The target is the terminase small subunit.

Target sequence: MAGDLPEFYFRIRENGAAVFRVDAENRQRRLELDQIALANIRNGEIRPHGGHVLTDAETAAITDWMAARRRLLAARDIDDIHRAVDYLNLTTQWVQSKATDEQLEDVTDALLLAMHDLRSLLVRKKSDRLGKDAGKDSGKDSGKDSGKDG

Starting binder, the first parent: SREEERRRLERELRRLERMLRRVQRAAEFLDKVEEKIPYGNYAYARAVLYRMEDNLLNRIELVKIKLAALD

The predicted pose of the binder on its target:
């Protein structure tokens, strides 16, 4: 009966989920899924549906789902980045052994720009992190970390 | 009847779970052959498999809810 019935159904969408409350309490022979919110994992917003006022329990359940969904998508992002690295290594082999001058003219500027931008940002992020780790041990009142991002 | 609906949902759940396993196995196989196909084709196919997985998870959970409501 209703004792094993989950309270919520999260219908996955591109940017999060449509959230439904599962209602079987007052309806024999009929399962009802009443939409109560849209959850957006990109900006963290929970938008109530149709004038519904979310309870604390509803908000907690949606927040927990969003956190789990973000973890899954983050893992997919990391897997995708590893595969992109594999293809950059293959592109390097293609440039070395197969590319014609005409083909290189077609792709070189775009590749170099993208790689420059990516390299510069990765180096900056690593430098910022190493500065934070050093400041964490000794504090930040010495003035040596004048470029702290916040 | 309820019994006929439960049997229909149970068959649908088994079918969907088989499809999910096939999608997951396809993704594993695609990853093993990634170097043998153009990157754009690989990235596109992988994104499609992620979407198929999410769609199947939606459908599976819905069927499980419907089955629980019949108990």
């Amino acid at each position: 009966m209703a004792g094993d019935l989950p309270e919520f159904y999260f219908r996955i969408r591109e940017n999060g989920a449509a959230v439904f409350r599962v209602d079987a309490e007052n309806r024999q022979r009929r399962l009802e899924l009443d939409q109560i919110a849209l959850a957006n994992i990109r900006n963290g917003e929970i938008r109530p549906h149709g004038g519904h006022v979310l309870t604390d329990a509803e908000t907690a359940a949606i927040t927990d789902w969003m956190a789990a969904r973000r973890r899954l998508l983050a893992a997919r992002d990391i897997d995708d980045i590893h595969r992109a690295v594999d293809y950059l290594n293959l592109t390097t082999q293609w440039v070395q052994s197969k590319a014609t001058d005409e083909q290189l003219e077609d792709v070189t500027d775009a590749l170099l720009l993208a790689m420059h931008d990516l390299r510069s940002l990765l180096v900056r992020k690593k430098s910022d992190r190493l500065g934070k780790d050093a400041g964490k041990d000794s504090g930040k009142d010495s003035g040596k970390d004048s470029g702290k991002d916040g | 009847s309820r019994e006929e609906e439960r049997r229909r949902l149970e068959r649908e759940l088994r079918r969907l779970e088989r499809m999910l396993r096939r999608v997951q196995r396809a993704a594993e196989f695609l990853d093993k052959v990634e170097e043998k196909i153009p990157y754009g084709n690989y990235a596109y196919a992988r994104a499609v498999l992620y979407r198929m997985e999410d769609n199947l998870l939606n459908r599976i959970e819905l069927v499980k809810i419907k089955l629980a409501a019949l108990d």

The structures and outcomes here are all computed, none measured: each effect comes from comparing how favorably a structure prediction model rates the interface before and after the edits.

Predicted engagement of the target by the Y39W, Y50N variant wanes, so the parent stays as it is. Y39 sits in the loop between the binder's two helices and rests against the target's Y87. Y50, on helix 2, lies against the target's R76 and hydrogen-bonds to its R83. The model finds no dependable pose for the variant, so its new contacts can't be read. Asparagine is much smaller than tyrosine and has no ring, which may leave the R76 surface poorly covered. The cost can't be divided between the two edits.

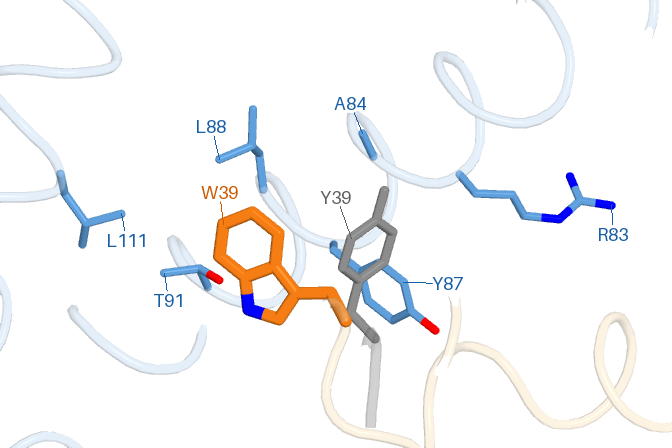
Close-up of Y39W, with the old side chain gray, the new one orange and target residues including R83, Y87 and T91 blue. Throughout, dashed lines are the polar contacts of just the one model drawn; the text goes by what most predictions agree on, which may be fewer bonds.

The outcome of E34Y, E61K for engagement of the target is a large predicted loss, and the parent is kept. E34, near the end of helix 1, touches the target's D86 despite their matching negative charges, and its backbone hydrogen-bonds to Y87. E61, on helix 2, packs against the target's Y9. The placement of the variant is too uncertain to show what replaces these contacts. The lysine reverses the charge at 61 close to a strand that carries arginines, a plausible source of repulsion, though E34Y may matter as much.

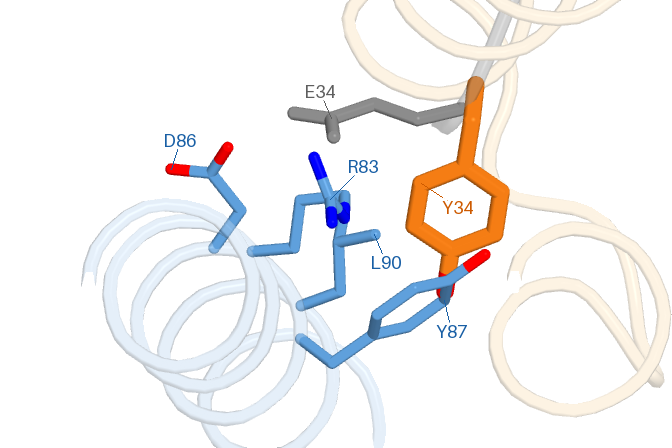
Close-up of E34Y, laid onto the parent's pose, with the target's R83, D86, Y87 and L90.

Given Y39L, N58L, the variant is expected to fall far short of the parent in binding the target. Y39 gives up its aromatic ring beside Y87. N58, midway along helix 2, does more in the parent: its backbone hydrogen-bonds to the target's Y9, its side chain hydrogen-bonds to the backbone of I12, and it packs on R11 and I12. Leucine's side chain can't hydrogen-bond, so the link to I12's backbone can't be kept, which probably hurts. No reliable pose emerges, and the parent carries on unchanged.

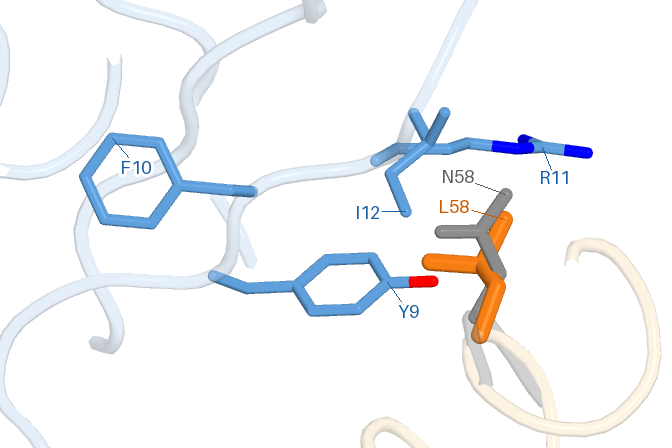
Close-up of N58L, laid onto the parent's pose, with the target's Y9, F10, R11 and I12.

It seems that the Y39W, A68K variant binds the target much less strongly than the parent, as far as the model can predict. Y39W is the same loop edit as before, with a new partner. A68, near the end of helix 2, is a small residue packed against the target's L5. Lysine puts a long, charged chain beside that greasy leucine, a likely mismatch. Tryptophan has now failed in two pairs at 39, but neither pair tests it alone. With no trustworthy pose to inspect, the parent remains.

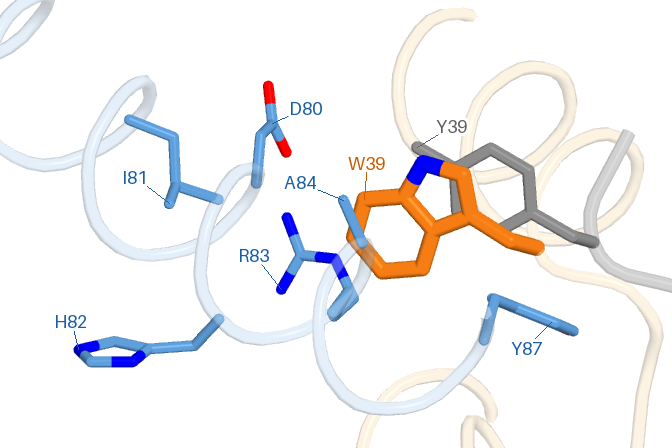
Close-up of Y39W, laid onto the parent's pose, with target residues including R83, A84 and Y87.

Predicted engagement of the target by the Y50F, A69T variant drops sharply, and neither edit is carried forward. Y50F is a small change on paper: the ring stays and only the hydroxyl goes. Without it, the side chain can't hydrogen-bond to the target's R83, which may be part of the cost. A69, close to the end of helix 2, packs on the target's L31, and threonine adds some bulk and a polar group there. The modelled pose is unreliable, so the edits' shares stay unknown.

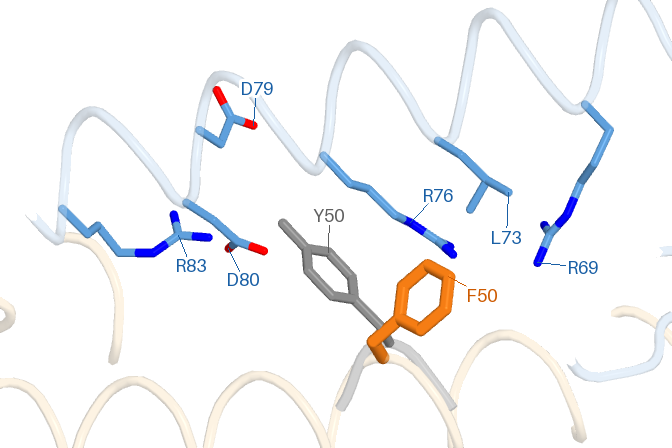
Close-up of Y50F, laid onto the parent's pose, with target residues including R69, R76 and R83.

The outcome of N58I, E61W for engagement of the target is a large predicted loss, leaving the parent in place. These edits sit one turn apart on helix 2, over the target strand that holds Y9 and I12. Isoleucine, like leucine, has no side-chain group to hydrogen-bond to I12's backbone. Tryptophan could in principle stack on Y9, where E61 packs, but it is far larger than glutamate. The model gives no settled pose, so whether it finds room is an open question.

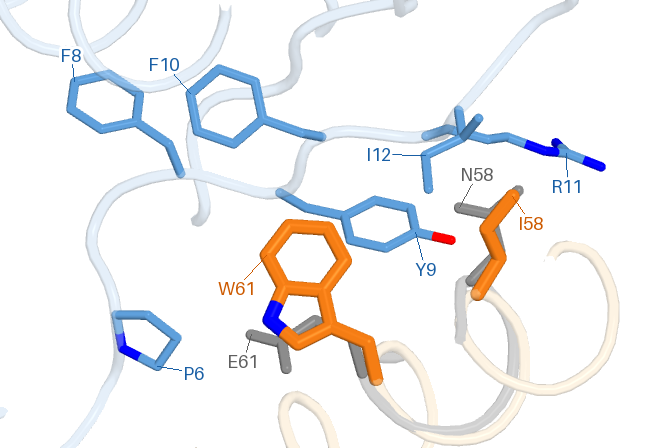
Close-up of N58I and E61W, laid onto the parent's pose, with target residues including Y9, F10, R11 and I12.

Given R46K, Y50M, the variant is expected to fall far short of the parent in binding the target. R46, on helix 2, packs on the target's R83 even though both are positive. Lysine keeps the charge but loses the flat, broad end of arginine. Methionine at 50 is flexible and greasy, with neither the ring nor the hydroxyl of tyrosine. Losing both features beside R76 and R83 is a reasonable suspect, but the edits come together and no clear pose separates them. The parent is retained.

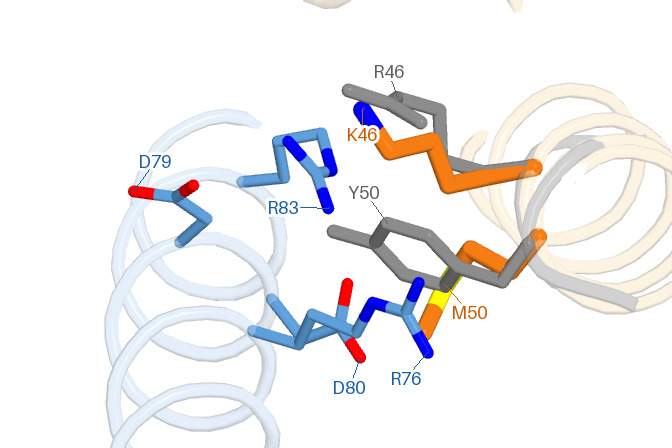
Close-up of Y50M and R46K, laid onto the parent's pose, with the target's R76, D79, D80 and R83.

It seems that the P38H, E61K variant binds the target much less strongly than the parent, again by prediction only. P38, in the loop, makes only slight contact with the target's Y87. Proline stiffens a chain and histidine doesn't, so the edit may loosen the loop. E61K returns from an earlier pair, once more placing a positive charge where a negative one packs on Y9. Both of its pairs lose, though each time with company. The pose is again unclear, and the parent stands.

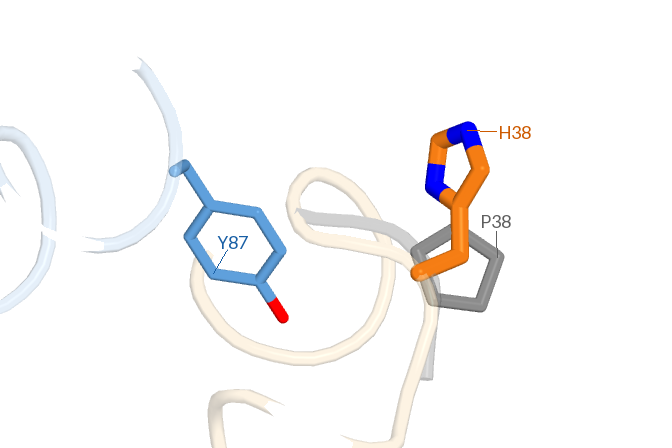
Close-up of P38H, laid onto the parent's pose, with the target's Y87.

Predicted engagement of the target by the Y39M, D54L variant falls steeply, and the parent is not replaced. D54, on helix 2, forms salt bridges with the target's R69 and R76 and also packs on I12. Leucine could still touch I12, but it has no charge to pair with the arginines, and that is the likeliest problem. Methionine at 39 removes the ring facing Y87, as leucine did. No confident arrangement is available to weigh one against the other.

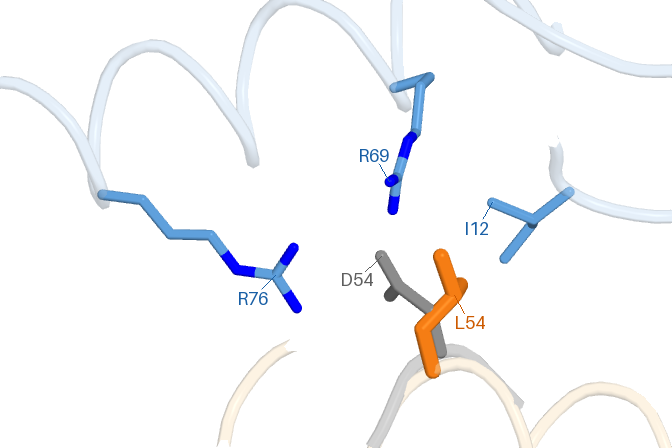
Close-up of D54L, laid onto the parent's pose, with the target's I12, R69 and R76.

The outcome of Y50F, A68M for engagement of the target is a large predicted loss, so the parent goes on as before. The missing hydroxyl at 50 is the same change seen with A69T. At 68, methionine is greasy, which should suit the target's L5, but it is much longer than alanine. Space there may be short. The model can't place the complex with confidence, so this remains a guess.

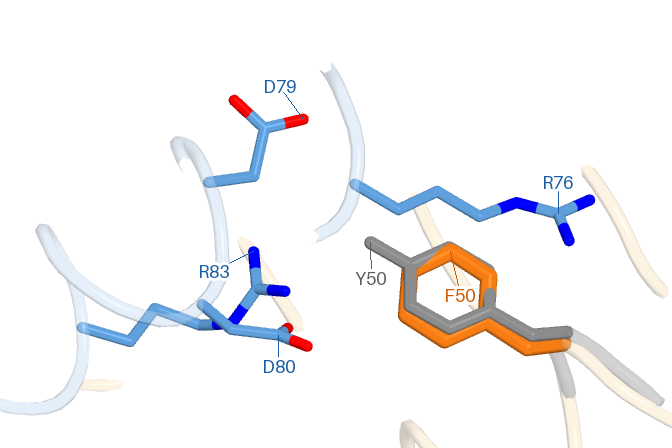
Close-up of Y50F, laid onto the parent's pose, with the target's R76, D79, D80 and R83.

Given Q24K, Y39P, the variant is expected to fall far short of the parent in binding the target. Q24, on helix 1, has no steady contact with the target, so its edit has no obvious direct effect there. Proline at 39 removes the aromatic ring that packs on Y87 and also restricts the loop's backbone. That makes Y39P the more natural suspect, though it isn't tested alone. No dependable pose results, and the parent is unchanged.

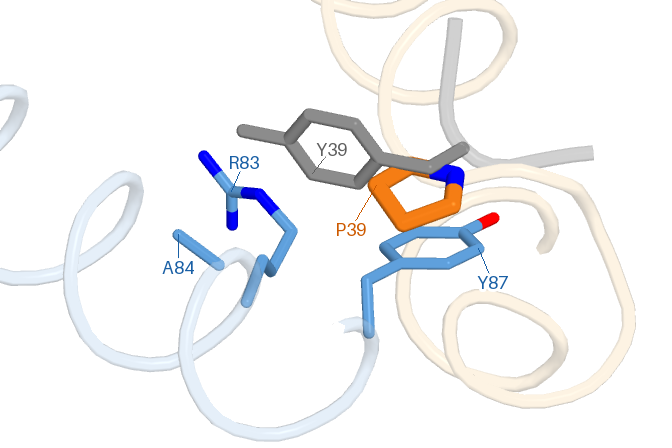
Close-up of Y39P, laid onto the parent's pose, with the target's R83, A84 and Y87.

It seems that the N58K, A68V variant binds the target much less strongly than the parent, if the prediction holds. Unlike leucine or isoleucine, lysine can hydrogen-bond, but it is longer than asparagine and brings a positive charge close to the target's R11, where repulsion is likely. Valine at 68 is only modestly larger than alanine and stays greasy beside L5. The pose is not resolved well enough to share out the blame, and the parent holds its place.

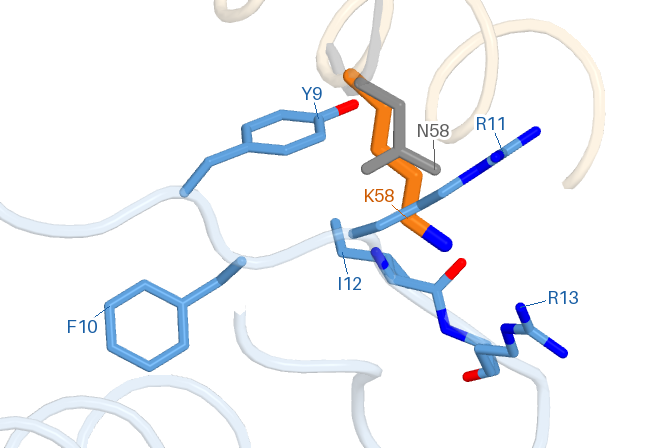
Close-up of N58K, laid onto the parent's pose, with target residues including Y9, R11 and I12.

Predicted engagement of the target by the K36R, E61Q variant intensifies plainly, and it becomes the new parent. Position 36, at the end of helix 1, has no steady target contact before or after. Q61 still packs on the target's Y9, and its side chain gains a hydrogen bond to the backbone of F10. Glutamine is about glutamate's size but uncharged, which seems to suit this spot. Nearby, L57 now packs on I12, while N58's backbone bond to Y9 and K66's packing on L31 disappear. K36R may still contribute in ways the contacts don't show.

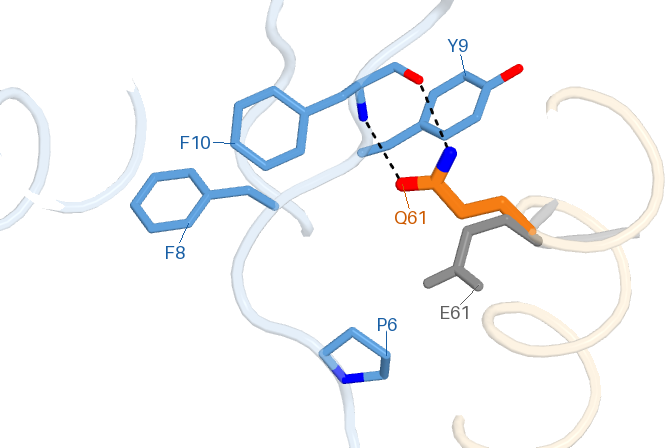
Close-up of E61Q, with the target's P6, F8, Y9 and F10.

The outcome of E53Q, A69V for engagement of the target is a predicted loss, so both edits are dropped. E53, on helix 2, has a salt bridge with the target's R76; glutamine keeps only a hydrogen bond. A69 just grazes L5 and L31 in this parent, whereas V69 packs on R29, R30 and L31. Y50 also loses its hydrogen bond to R83. The loss of charge opposite R76 may outweigh the added packing at 69, but the pair doesn't prove it.

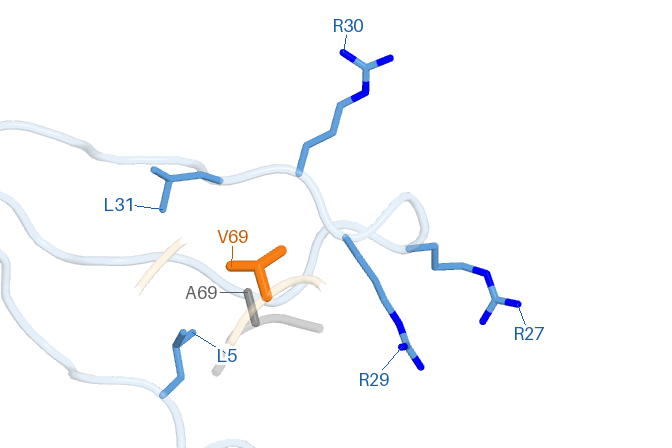
Close-up of A69V, with the target's L5, R27, R29, R30 and L31.

Given Q61D, A68V, the variant is expected to fall short of the parent in binding the target. D61 still packs on Y9 but no longer bonds to F10's backbone; aspartate is shorter than glutamine and charged. V68 touches more of the target than A68 did, adding G3 and D4 to L5. N58's backbone bond to Y9 and K66's packing on L31 return, while L57 lets go of I12. The contact gains don't explain the lower ranking, though the lost bond at 61 may contribute. The parent stays.

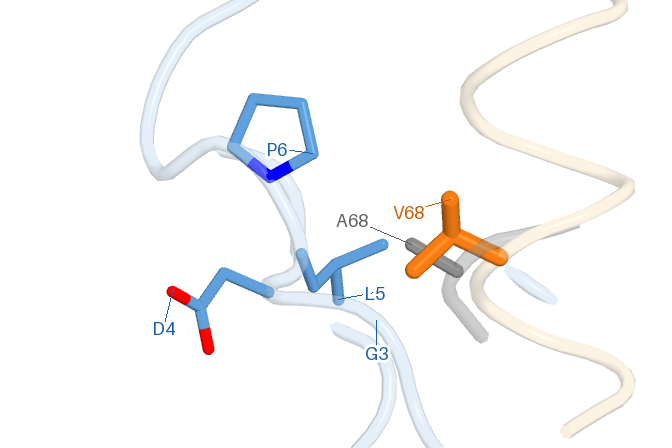
Close-up of A68V, with the target's G3, D4, L5 and P6.

It seems that the L30V, A69V variant binds the target far more strongly than the parent, in the model's estimate, and it takes over as parent. L30, on helix 1, has no steady target contact, and neither does V30. V69 packs on R29, R30 and L31, as it did beside E53Q, and its backbone now hydrogen-bonds to R29. Valine's extra greasy surface probably helps there. Elsewhere, E34 forms a salt bridge with R83 and is no longer close to D86, and R2 packs on R29 despite their like charges. Y42's packing on R83 and Y50's hydrogen bond to R83 are lost. How much L30V adds is unresolved.

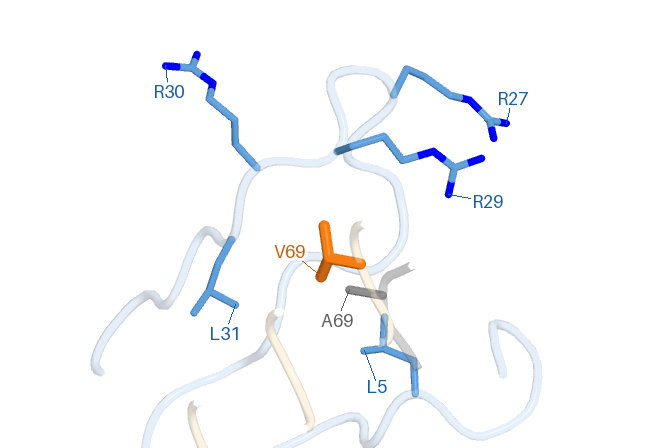
Close-up of A69V, with the target's L5, R27, R29, R30 and L31.

Predicted engagement of the target by the D54H, V69E variant collapses, and the parent is kept. In this parent D54 packs on I12 and has a salt bridge with R69. Histidine lacks aspartate's negative charge, so that pairing is probably lost, much as with leucine. Glutamate at 69 might be expected to attract R29 and R30, yet it gives up valine's greasy contact with L31. With no trustworthy pose, the contacts can't say which edit matters more.

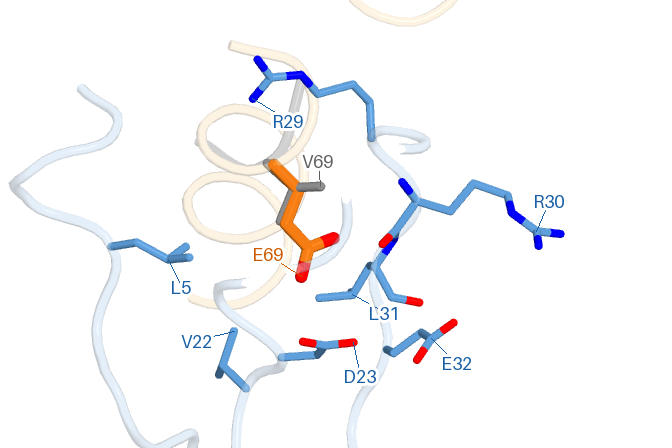
Close-up of V69E, laid onto the parent's pose, with target residues including R29, R30 and L31.

The best design overall is the L30V, A69V variant, which also carries K36R and E61Q. It is predicted to be far better than the starting binder.

Final sequence: SREEERRRLERELRRLERMLRRVQRAAEFVDKVEERIPYGNYAYARAVLYRMEDNLLNRIQLVKIKLAVLD

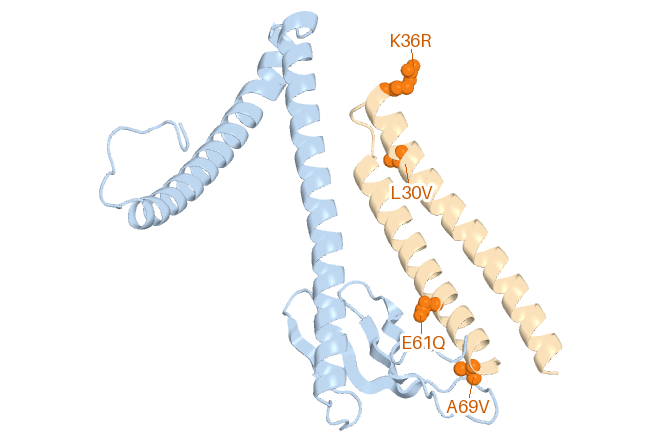
The whole final complex, with the target pale blue, the binder pale orange and the side chains that differ from the start shown as orange spheres.

What this target seems to want, as far as the predictions go, is a second helix whose side chains match a mixed surface. Facing the target's arginines, acids are favored: D54 pairs with R69, E53 with R76, and D31 and E34 with R83. Every edit that removes the charge at 53 or 54 loses, though always in a pair. Along the strand from Y9 to I12, the predictions favor a small polar N58 that bonds to the strand's backbone, with L62 and I65 supplying greasy contact. At 61, an uncharged glutamine does well, while lysine, tryptophan and aspartate all appear in losing pairs.

Tyrosine is the safer choice at 39, against Y87, and at 50, against R76; every replacement tried there loses in company. The hydrogen bond from Y50 to R83 isn't essential, since the best design lacks it. Near L5, A68 is best left small, as lysine, methionine and valine all lose in pairs. At 69, valine suits the patch of R29, R30 and L31, but it appears in one losing pair as well as the winning one, so its partner matters. The things to avoid are positive charge at 58 or 61, lost acids opposite the arginines, and extra bulk at 68.